How does an antibody grip a mostly helical surface where greasy side chains lie among polar and charged ones? This site on CutA, a divalent-cation tolerance protein from a Nitrososphaerota archaeon, poses that problem: covering hydrocarbon is favorable, but stripping water from polar groups is costly unless they find new partners.

Target sequence: MGPIPDLLTVSLWLVLTTIRRAKAAPLAKAAVKRRLAACGSISQVRSIYSWKRTLRDEAEALIIFKTTKEKVPQLRTFLEKEHPYETPEIIEVEVARVNAQYLSWVVESVAA

Starting antibody Fv: VH: EVQLVESGGGLVQPGGSLRLSCAASGFTASEHFIHWVRQAPGKGLEWVGAILQNMKMWNYADSVKGRFTISADTSKNTAYLQMNSLRAEDTAVYYCARFEPGPRKPRKDYWGQGTLVTVSS VL: DIQMTQSPSSLSASVGDRVTITCRASQVIDNALAWYQQKPGKAPKLLIYAASKLQSGVPSRFSGSGSGTDFTLTISSLQPEDFATYYCQQFSVFLVTFGQGTKVEIK

A model of the two together, with the target as the first chain:
Amino acid sequence: MGPIPDLLTVSLWLVLTTIRRAKAAPLAKAAVKRRLAACGSISQVRSIYSWKRTLRDEAEALIIFKTTKEKVPQLRTFLEKEHPYETPEIIEVEVARVNAQYLSWVVESVAA
Amino acid sequence: EVQLVESGGGLVQPGGSLRLSCAASGFTASEHFIHWVRQAPGKGLEWVGAILQNMKMWNYADSVKGRFTISADTSKNTAYLQMNSLRAEDTAVYYCARFEPGPRKPRKDYWGQGTLVTVSS
Amino acid sequence: DIQMTQSPSSLSASVGDRVTITCRASQVIDNALAWYQQKPGKAPKLLIYAASKLQSGVPSRFSGSGSGTDFTLTISSLQPEDFATYYCQQFSVFLVTFGQGTKVEIK
Repeated sequence: MGPIPDLLTVSLWLVLTTIRRAKAAPLAKAAVKRRLAACGSISQVRSIYSWKRTLRDEAEALIIFKTTKEKVPQLRTFLEKEHPYETPEIIEVEVARVNAQYLSWVVESVAA
Repeated sequence: EVQLVESGGGLVQPGGSLRLSCAASGFTASEHFIHWVRQAPGKGLEWVGAILQNMKMWNYADSVKGRFTISADTSKNTAYLQMNSLRAEDTAVYYCARFEPGPRKPRKDYWGQGTLVTVSS
Repeated sequence: DIQMTQSPSSLSASVGDRVTITCRASQVIDNALAWYQQKPGKAPKLLIYAASKLQSGVPSRFSGSGSGTDFTLTISSLQPEDFATYYCQQFSVFLVTFGQGTKVEIK
């Protein structure tokens, strides 16, 4: 077992998903309670897309989960299982820069 | 109320070993970074290292790498600083501290009272 | 890794004087900087966090400014209780670095 050179490198990751508005808060609360994310910010969005040759225009919620790199796989698995959509949006974004005080809070929040 | 209490300081010969304790109360120590900071007599503050037990994260200042080890015992809510191969320049008051970030609230610091380590022949 | 350089190392000032202490980081740390006051025999006391935010209970004569690499602590009108040693501190998740300190003495 060689050294782990990235132990001194901590990063913030965002995980984005869209969901029916009524389901957003319960999903976000479950993820945070399980310490899979420090925070799940919910915003109202309007989703316009084409499906089966029909243009759709739907009211949804966007959840932005804030978490650490090592928690992303567990959060992905949780969303694959618990998200009510057949093919849910699960977009994982590595954050290029974040203020250190916020990142420290994120790390401690998922350590509980 | 949040408290940190250091213990285990004393007189030790060069090359010797000593273990310091940081007993925490009012919070669960394994969920937070616990820092060790030292101050040699008449000198400034020097960060020694830190641990976050639940995430298995730790780091050390270059001046102590290879000689000092930070650990924790969750059942006793206590962090430890194991100091080996002690040198005269390790003589200092050793503090443990928690630097609580507050992204939606003001930052808070918690410091212990310090414990004196003297390395002398 | 990150070095914090304070200036001056010490200064003498009179009650009522404006005192300025600077701190320079060896690399960009944005606003992740705190200022501490320490009196003999006591643990350090947090004065300012996030470069410019005043801690609760700290007199308004203390102020902090700067971002990036250059930071300043100002005491607008020095009081007798302000004679102490002052430290800057950079904060990151896995690394904390203190400046070497500035001792403020009565002239």

All structures and binding outcomes described here are computed, and none is measured. The prefixes H: and L: mark the antibody's heavy and light chains, target residues have no prefix, and numbering runs sequentially along each chain. Each variant is built on the current lead, initially the starting Fv, and its swaps are kept only if it takes over.

What follows from swapping H:leucine 52 to glutamine and L:alanine 32 to tyrosine, when the leucine rests on Ala111 and the alanine grazes Ala100 and Gln101?

The variant is predicted to bind far worse. It yields no reliable bound structure, so its contacts cannot be read. Lost hydrophobic contact and crowding by the tyrosine are both possible causes.

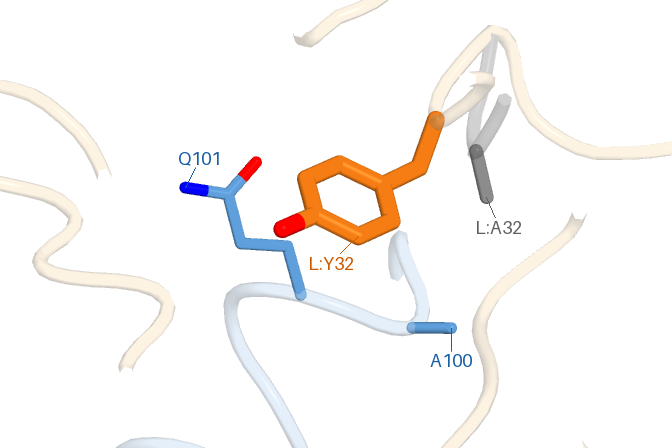
L:alanine 32 to tyrosine near Ala100 and Gln101, with the old side chain gray, the new one orange and target residues blue. Only one of the repeated predictions is pictured each time, with dashes for its possible hydrogen bonds; the text goes by what most predictions agree on, which may be fewer bonds.

H:His32 lies against Glu108 and hydrogen-bonds to it, while H:Met57 touches Val107. How do H:histidine 32 to lysine and H:methionine 57 to leucine fare together?

This pair is predicted to bind better, and both swaps enter the current lead. The lysine meets Glu108 without the hydrogen bond, the leucine settles on Val10, and L:Phe91 gains contact with Gln101. Improved nonpolar fit may contribute, though neither swap can be credited alone.

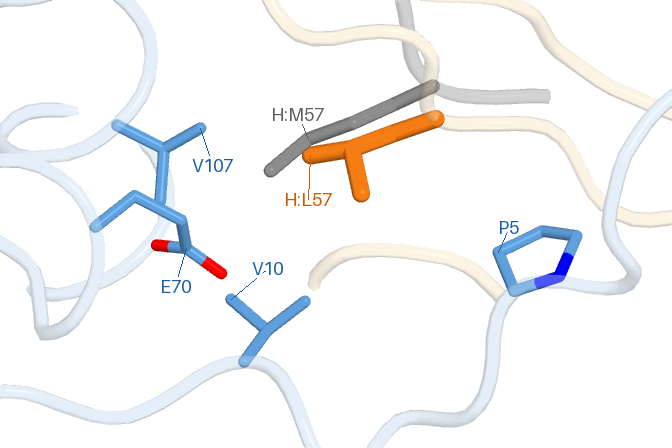
H:methionine 57 to leucine, with Pro5, Val10, Glu70 and Val107.

What does reversing a charge do, when H:glutamate 31 to lysine replaces a residue resting on Ala112?

The result is predicted to bind worse. Contact with Ala112 persists and H:Lys32 gains a salt bridge to Glu108, but H:Glu100 also comes close to Glu108, and L:Phe91 leaves Gln101. Repulsion between the two glutamates may help outweigh the new bridge.

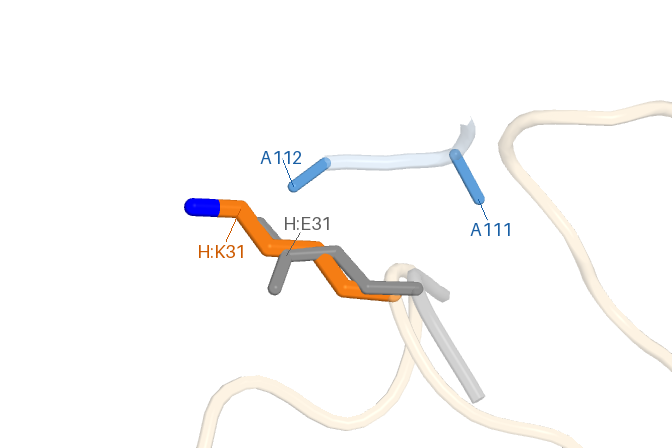
H:glutamate 31 to lysine beside Ala111 and Ala112.

L:Val28 only brushes Arg97. What comes of swapping L:valine 28 to tyrosine?

Predicted binding is about the same, so the valine stays. The ring lies against Arg97, but that arginine loses its salt bridge with L:Asp30, suggesting that one interaction is traded for another.

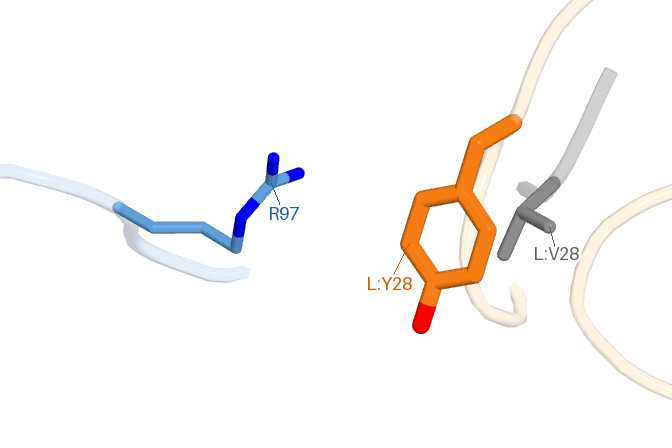
L:valine 28 to tyrosine beside Arg97.

How does H:lysine 32 to arginine play out, given that the lysine sits against Glu108?

The variant is predicted to bind about as well as the current lead. Arginine keeps the contact and adds a salt bridge to Glu108, whose attraction may only repay the cost of drawing both charges out of water.

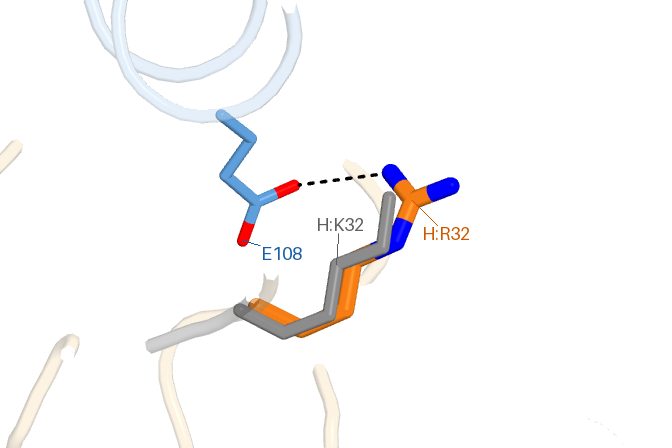
H:lysine 32 to arginine beside Glu108.

H:Phe33 covers Val107 and Glu108, hydrogen-bonding to the latter through its backbone, and L:Val93 touches Leu103 and Ser104. What if H:phenylalanine 33 to tyrosine accompanies L:valine 93 to serine?

With both swaps, the antibody is predicted to bind worse. The tyrosine preserves the phenylalanine's contacts, whereas the serine merely skims Ala100 and Leu103. Lost packing at L:93 is the likelier cause, although a penalty from the tyrosine cannot be excluded.

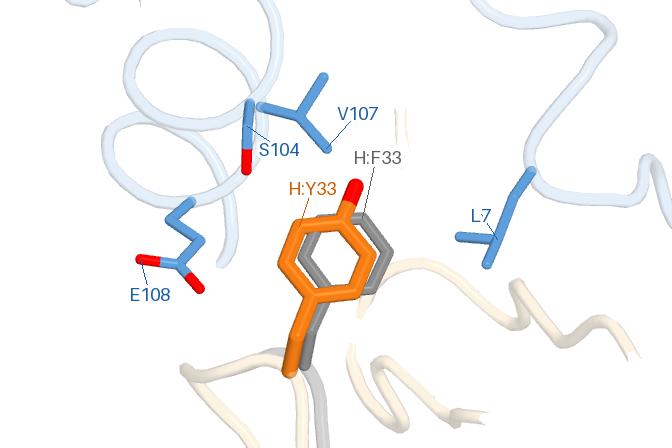
H:phenylalanine 33 to tyrosine, with Leu7, Ser104, Val107 and Glu108.

What happens when L:phenylalanine 94 to glycine removes a ring that leans on Leu7?

The glycine variant is predicted to bind better and becomes the current lead. Glycine hardly reaches Leu7, while H:Pro101 exchanges contact with Glu108 for Gln101. These contacts do not readily explain the gain; less bulk or a freer backbone may let the loops settle more comfortably.

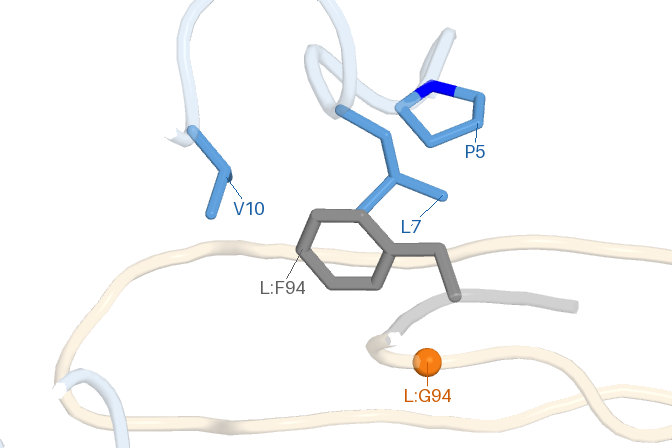
L:phenylalanine 94 to glycine, with Pro5, Leu7 and Val10.

H:Leu57 touches Val10, and H:Gly102 has no lasting contact with the target. What is the effect of H:leucine 57 to phenylalanine plus H:glycine 102 to aspartate?

The combination is predicted to bind worse. Phenylalanine spans Val10 and Val107, aspartate meets Trp105, and H:Pro101 returns from Gln101 to Glu108. L:Asp30 trades its Arg97 salt bridge for a hydrogen bond to the Ala100 backbone, and L:Asn31 loses its hydrogen bond to Gln101. Those polar losses may cost more than the added packing supplies.

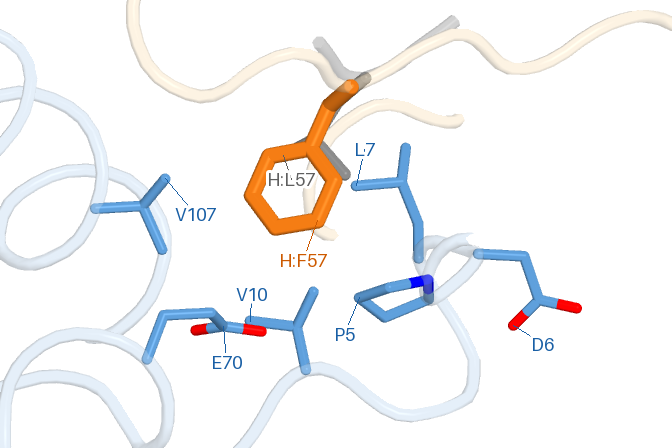
H:leucine 57 to phenylalanine, with nearby residues including Leu7, Val10 and Val107.

H:Pro101 lies against Gln101, Ser104 and Trp105. Where does swapping H:proline 101 to phenylalanine leave the design?

It is predicted to bind better, and the phenylalanine joins the current lead. The new residue contacts Gln101 and Ser104 but not Trp105, while H:Leu52 loses Val107 and H:Pro103 loses Tyr102. A broad ring may fit this part of the helix more closely, or removing proline may relax the loop.

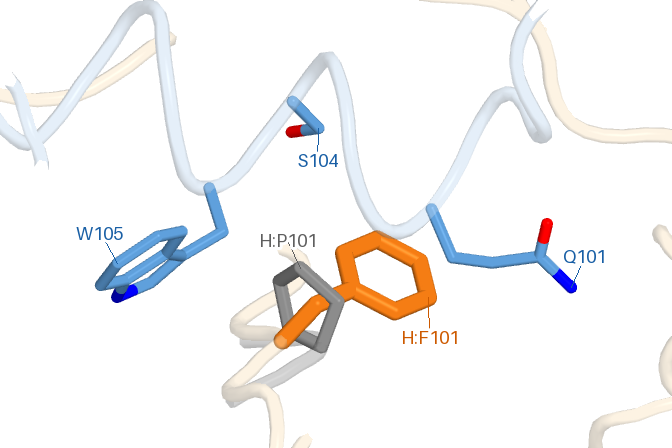
H:proline 101 to phenylalanine, with Gln101, Ser104 and Trp105.

What results from H:lysine 32 to glycine with L:valine 93 to tyrosine, where the lysine meets Glu108 and the valine meets Leu103 and Ser104?

This variant is predicted to bind far worse. Glycine scarcely touches Glu108, which forms a salt bridge with H:Arg98. The tyrosine reaches Leu7, Val10, Ser104 and Val107 but gives up Leu103. Either the missing lysine or an oversized residue at L:93 could be responsible.

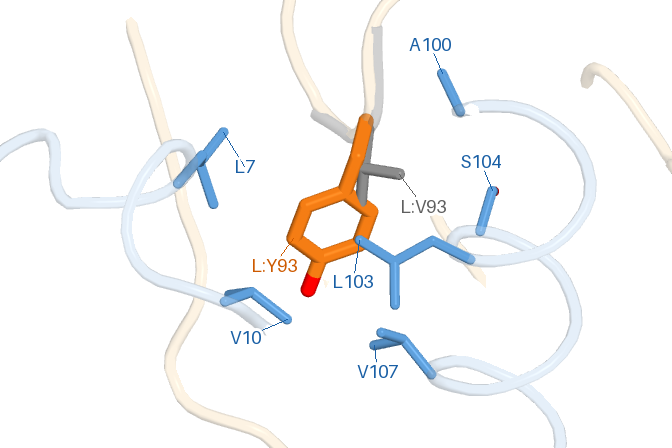
L:valine 93 to tyrosine among residues including Leu7, Val10, Leu103 and Val107.

L:Phe91 rests on Ala100 and Ser104, while L:Gly94 makes no persistent contact. How does the design respond to L:phenylalanine 91 to tyrosine and L:glycine 94 to glutamine?

It is predicted to bind far worse. The tyrosine moves to Gln101, the glutamine touches Leu103, and L:Val93 loses both Leu103 and Ser104. Together the swaps appear to unseat this light-chain loop, despite added heavy-chain contacts.

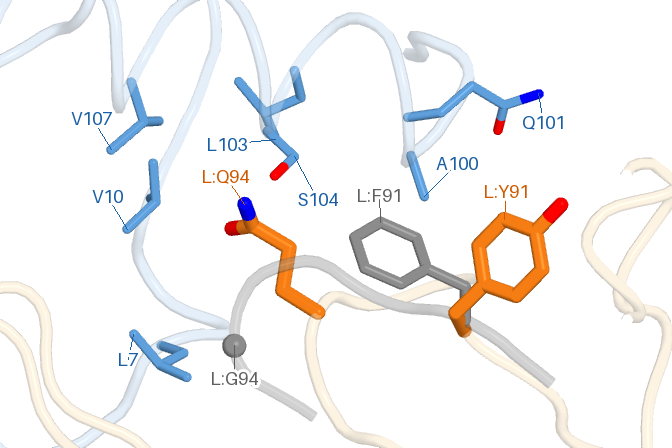
L:phenylalanine 91 to tyrosine and L:glycine 94 to glutamine, with residues including Ala100, Gln101, Leu103 and Ser104.

What does H:glutamate 31 to alanine do at the contact with Ala112?

Little changes in predicted binding, and the glutamate is retained. Alanine still touches Ala112, and L:Asn31 adds a backbone hydrogen bond to Gln101. The negative charge at H:31 therefore seems dispensable.

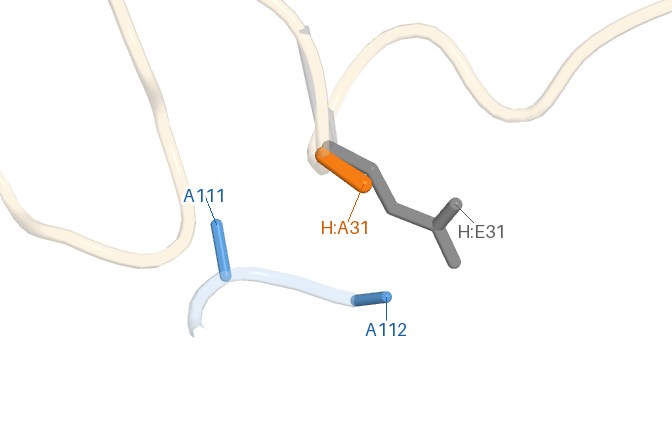
H:glutamate 31 to alanine beside Ala111 and Ala112.

H:Glu31 touches Ala112, while H:Asn54 lies on Ala111 and hydrogen-bonds to its backbone. What about H:glutamate 31 to valine together with H:asparagine 54 to isoleucine?

The pair is predicted to bind far worse. The antibody shifts on the target, the valine finds no stable contact, and the isoleucine touches Ala111 without the hydrogen bond. H:Lys32 leaves Glu108, and H:Phe33 loses both Val107 and its bond to Glu108. The asparagine may hold these loops in register, but the valine could share the blame.

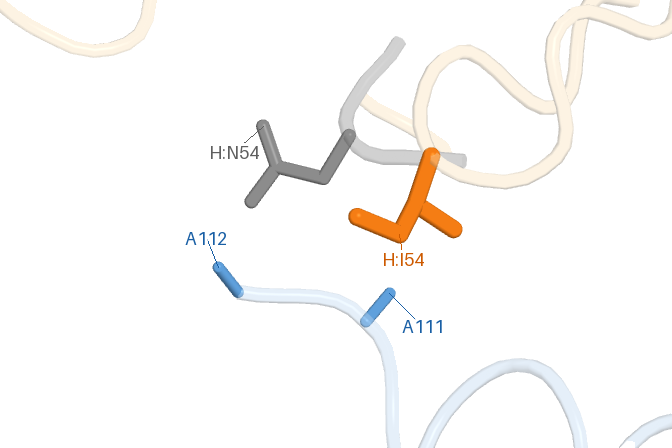
H:asparagine 54 to isoleucine beside Ala111 and Ala112.

With H:Leu57 lying on Pro5 and Val10, what follows from H:leucine 57 to isoleucine?

The two isomers are predicted to bind about equally, so leucine remains. Isoleucine only grazes Val10 and Val107, while L:Asn31 gains a backbone hydrogen bond to Gln101. Either the looser packing costs little or that bond offsets it.

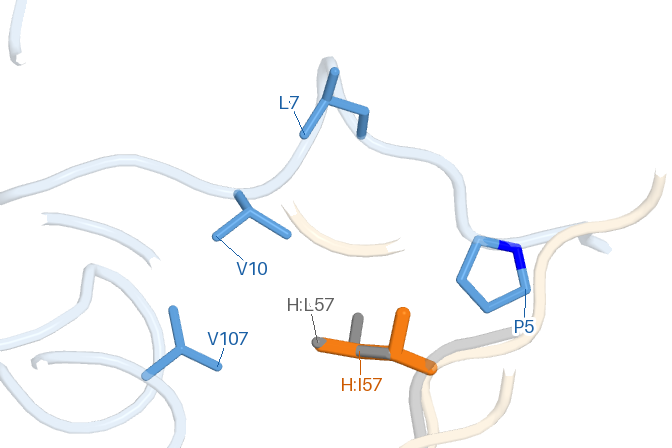
H:leucine 57 to isoleucine, with Pro5, Leu7, Val10 and Val107.

How does the same exchange fare next to Ala111, the residue touched by H:Leu52, as H:leucine 52 to isoleucine?

Predicted binding is again essentially unchanged, and the current lead stands. Isoleucine contacts Val107, Glu108 and Ala111, and H:Trp58 forms a backbone-to-backbone hydrogen bond with Leu7. The position seems to accept either aliphatic shape, and extra contacts need not bring a net gain.

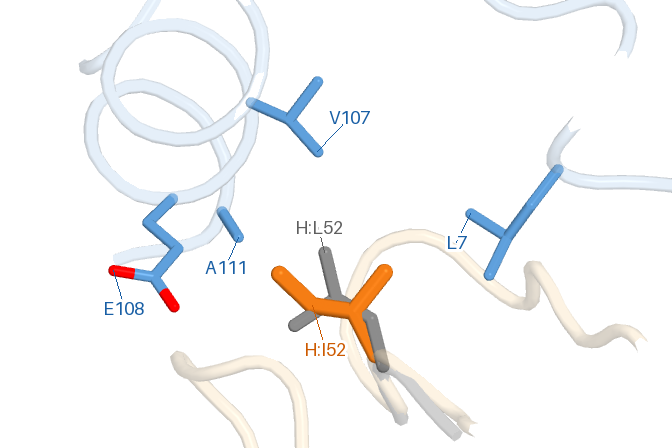
H:leucine 52 to isoleucine, with Leu7, Val107, Glu108 and Ala111.

H:Glu31 meets Ala112, and H:Phe101 covers Gln101 and Ser104. What do H:glutamate 31 to isoleucine and H:phenylalanine 101 to leucine produce?

They give a variant predicted to bind far worse. The isoleucine only brushes Glu108, and the leucine keeps Gln101 but not Ser104. Packing also lapses between H:Asn54 and Ala111 and between H:Met55 and Glu70. Losing the ring may matter, as may branching close to the backbone at H:31, a feature shared with the earlier valine.

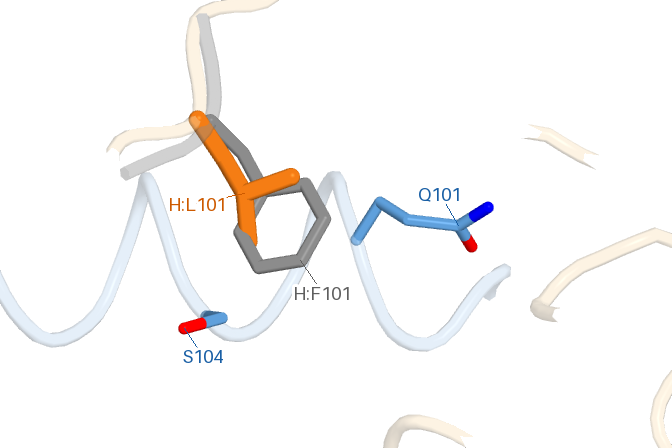
H:phenylalanine 101 to leucine beside Gln101 and Ser104.

What if H:leucine 52 to tyrosine puts a ring in place of the side chain resting on Ala111?

The antibody is predicted to bind far worse. Tyrosine lies on Val107 and Glu108 and hydrogen-bonds to the Val107 backbone, but H:Asn54 loses its packing and hydrogen bond with Ala111, and H:Glu31 leaves Ala112. The larger side chain probably pries its neighbors off the end of the helix.

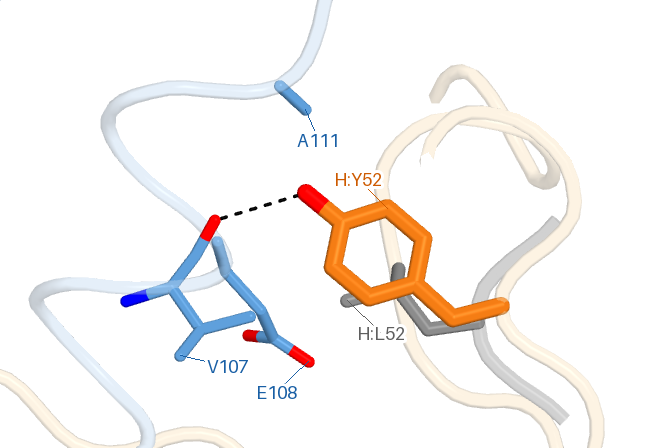
H:leucine 52 to tyrosine, with Val107, Glu108 and Ala111.

L:Ser92 just reaches Ala100, and L:Leu95 has no regular partner on the target. What comes of L:serine 92 to tyrosine with L:leucine 95 to tryptophan?

The variant is predicted to bind much as before, and neither swap is kept. Tyrosine settles on Ala100, tryptophan skims Leu8, and H:Met55 loses Glu70. The rings may bury too little target surface to make a difference.

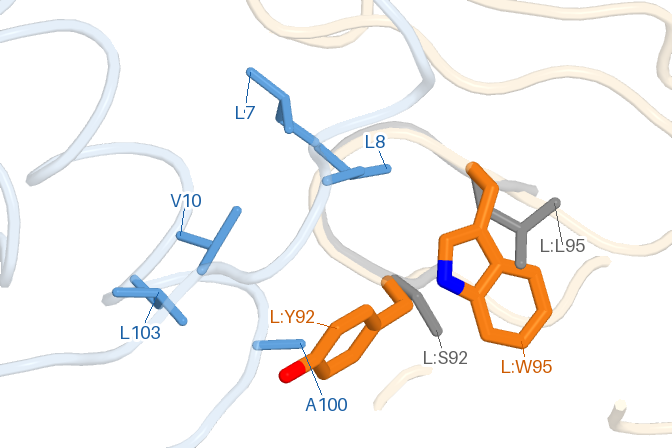
L:serine 92 to tyrosine and L:leucine 95 to tryptophan, with residues including Leu8, Ala100 and Leu103.

The best design overall carries H:histidine 32 to lysine, H:methionine 57 to leucine, L:phenylalanine 94 to glycine and H:proline 101 to phenylalanine. It is predicted to bind far better than the starting Fv, with a confidently modelled interface.

Final sequence: VH: EVQLVESGGGLVQPGGSLRLSCAASGFTASEKFIHWVRQAPGKGLEWVGAILQNMKLWNYADSVKGRFTISADTSKNTAYLQMNSLRAEDTAVYYCARFEFGPRKPRKDYWGQGTLVTVSS VL: DIQMTQSPSSLSASVGDRVTITCRASQVIDNALAWYQQKPGKAPKLLIYAASKLQSGVPSRFSGSGSGTDFTLTISSLQPEDFATYYCQQFSVGLVTFGQGTKVEIK

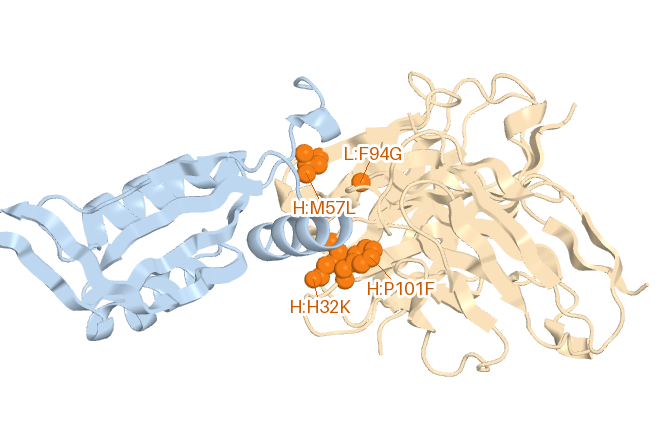
The final complex, with the target pale blue, the antibody pale orange and side chains that differ from the start as orange spheres.

Against this target, the predictions favor well-fitted nonpolar side chains along the helical stretch from Ala100 to Ala111. Phenylalanines at H:33, H:101 and L:91 cover it, with H:Pro103 on Trp105 and H:Met55 on Glu70, Val110 and Ala111. Modest aliphatic residues suit the remaining packing sites: valine at L:93, and leucine or isoleucine at H:52 and H:57. Lysine or arginine at H:32 faces Glu108, and glycine is preferred at L:94. The polar links to preserve run from H:Asn54 to the Ala111 backbone, the H:Phe33 backbone to Glu108, L:Asp30 to Arg97 and L:Asn31 to Gln101.

The predictions disfavor tyrosine at H:52, lysine at H:31 and phenylalanine at L:94. Less certainly, because the swaps come in pairs, they argue against valine or isoleucine at H:31, serine or tyrosine at L:93, and replacing H:Asn54 or H:Phe101. They give little reason to add bulk for new contacts when an existing hydrogen bond or salt bridge is the price.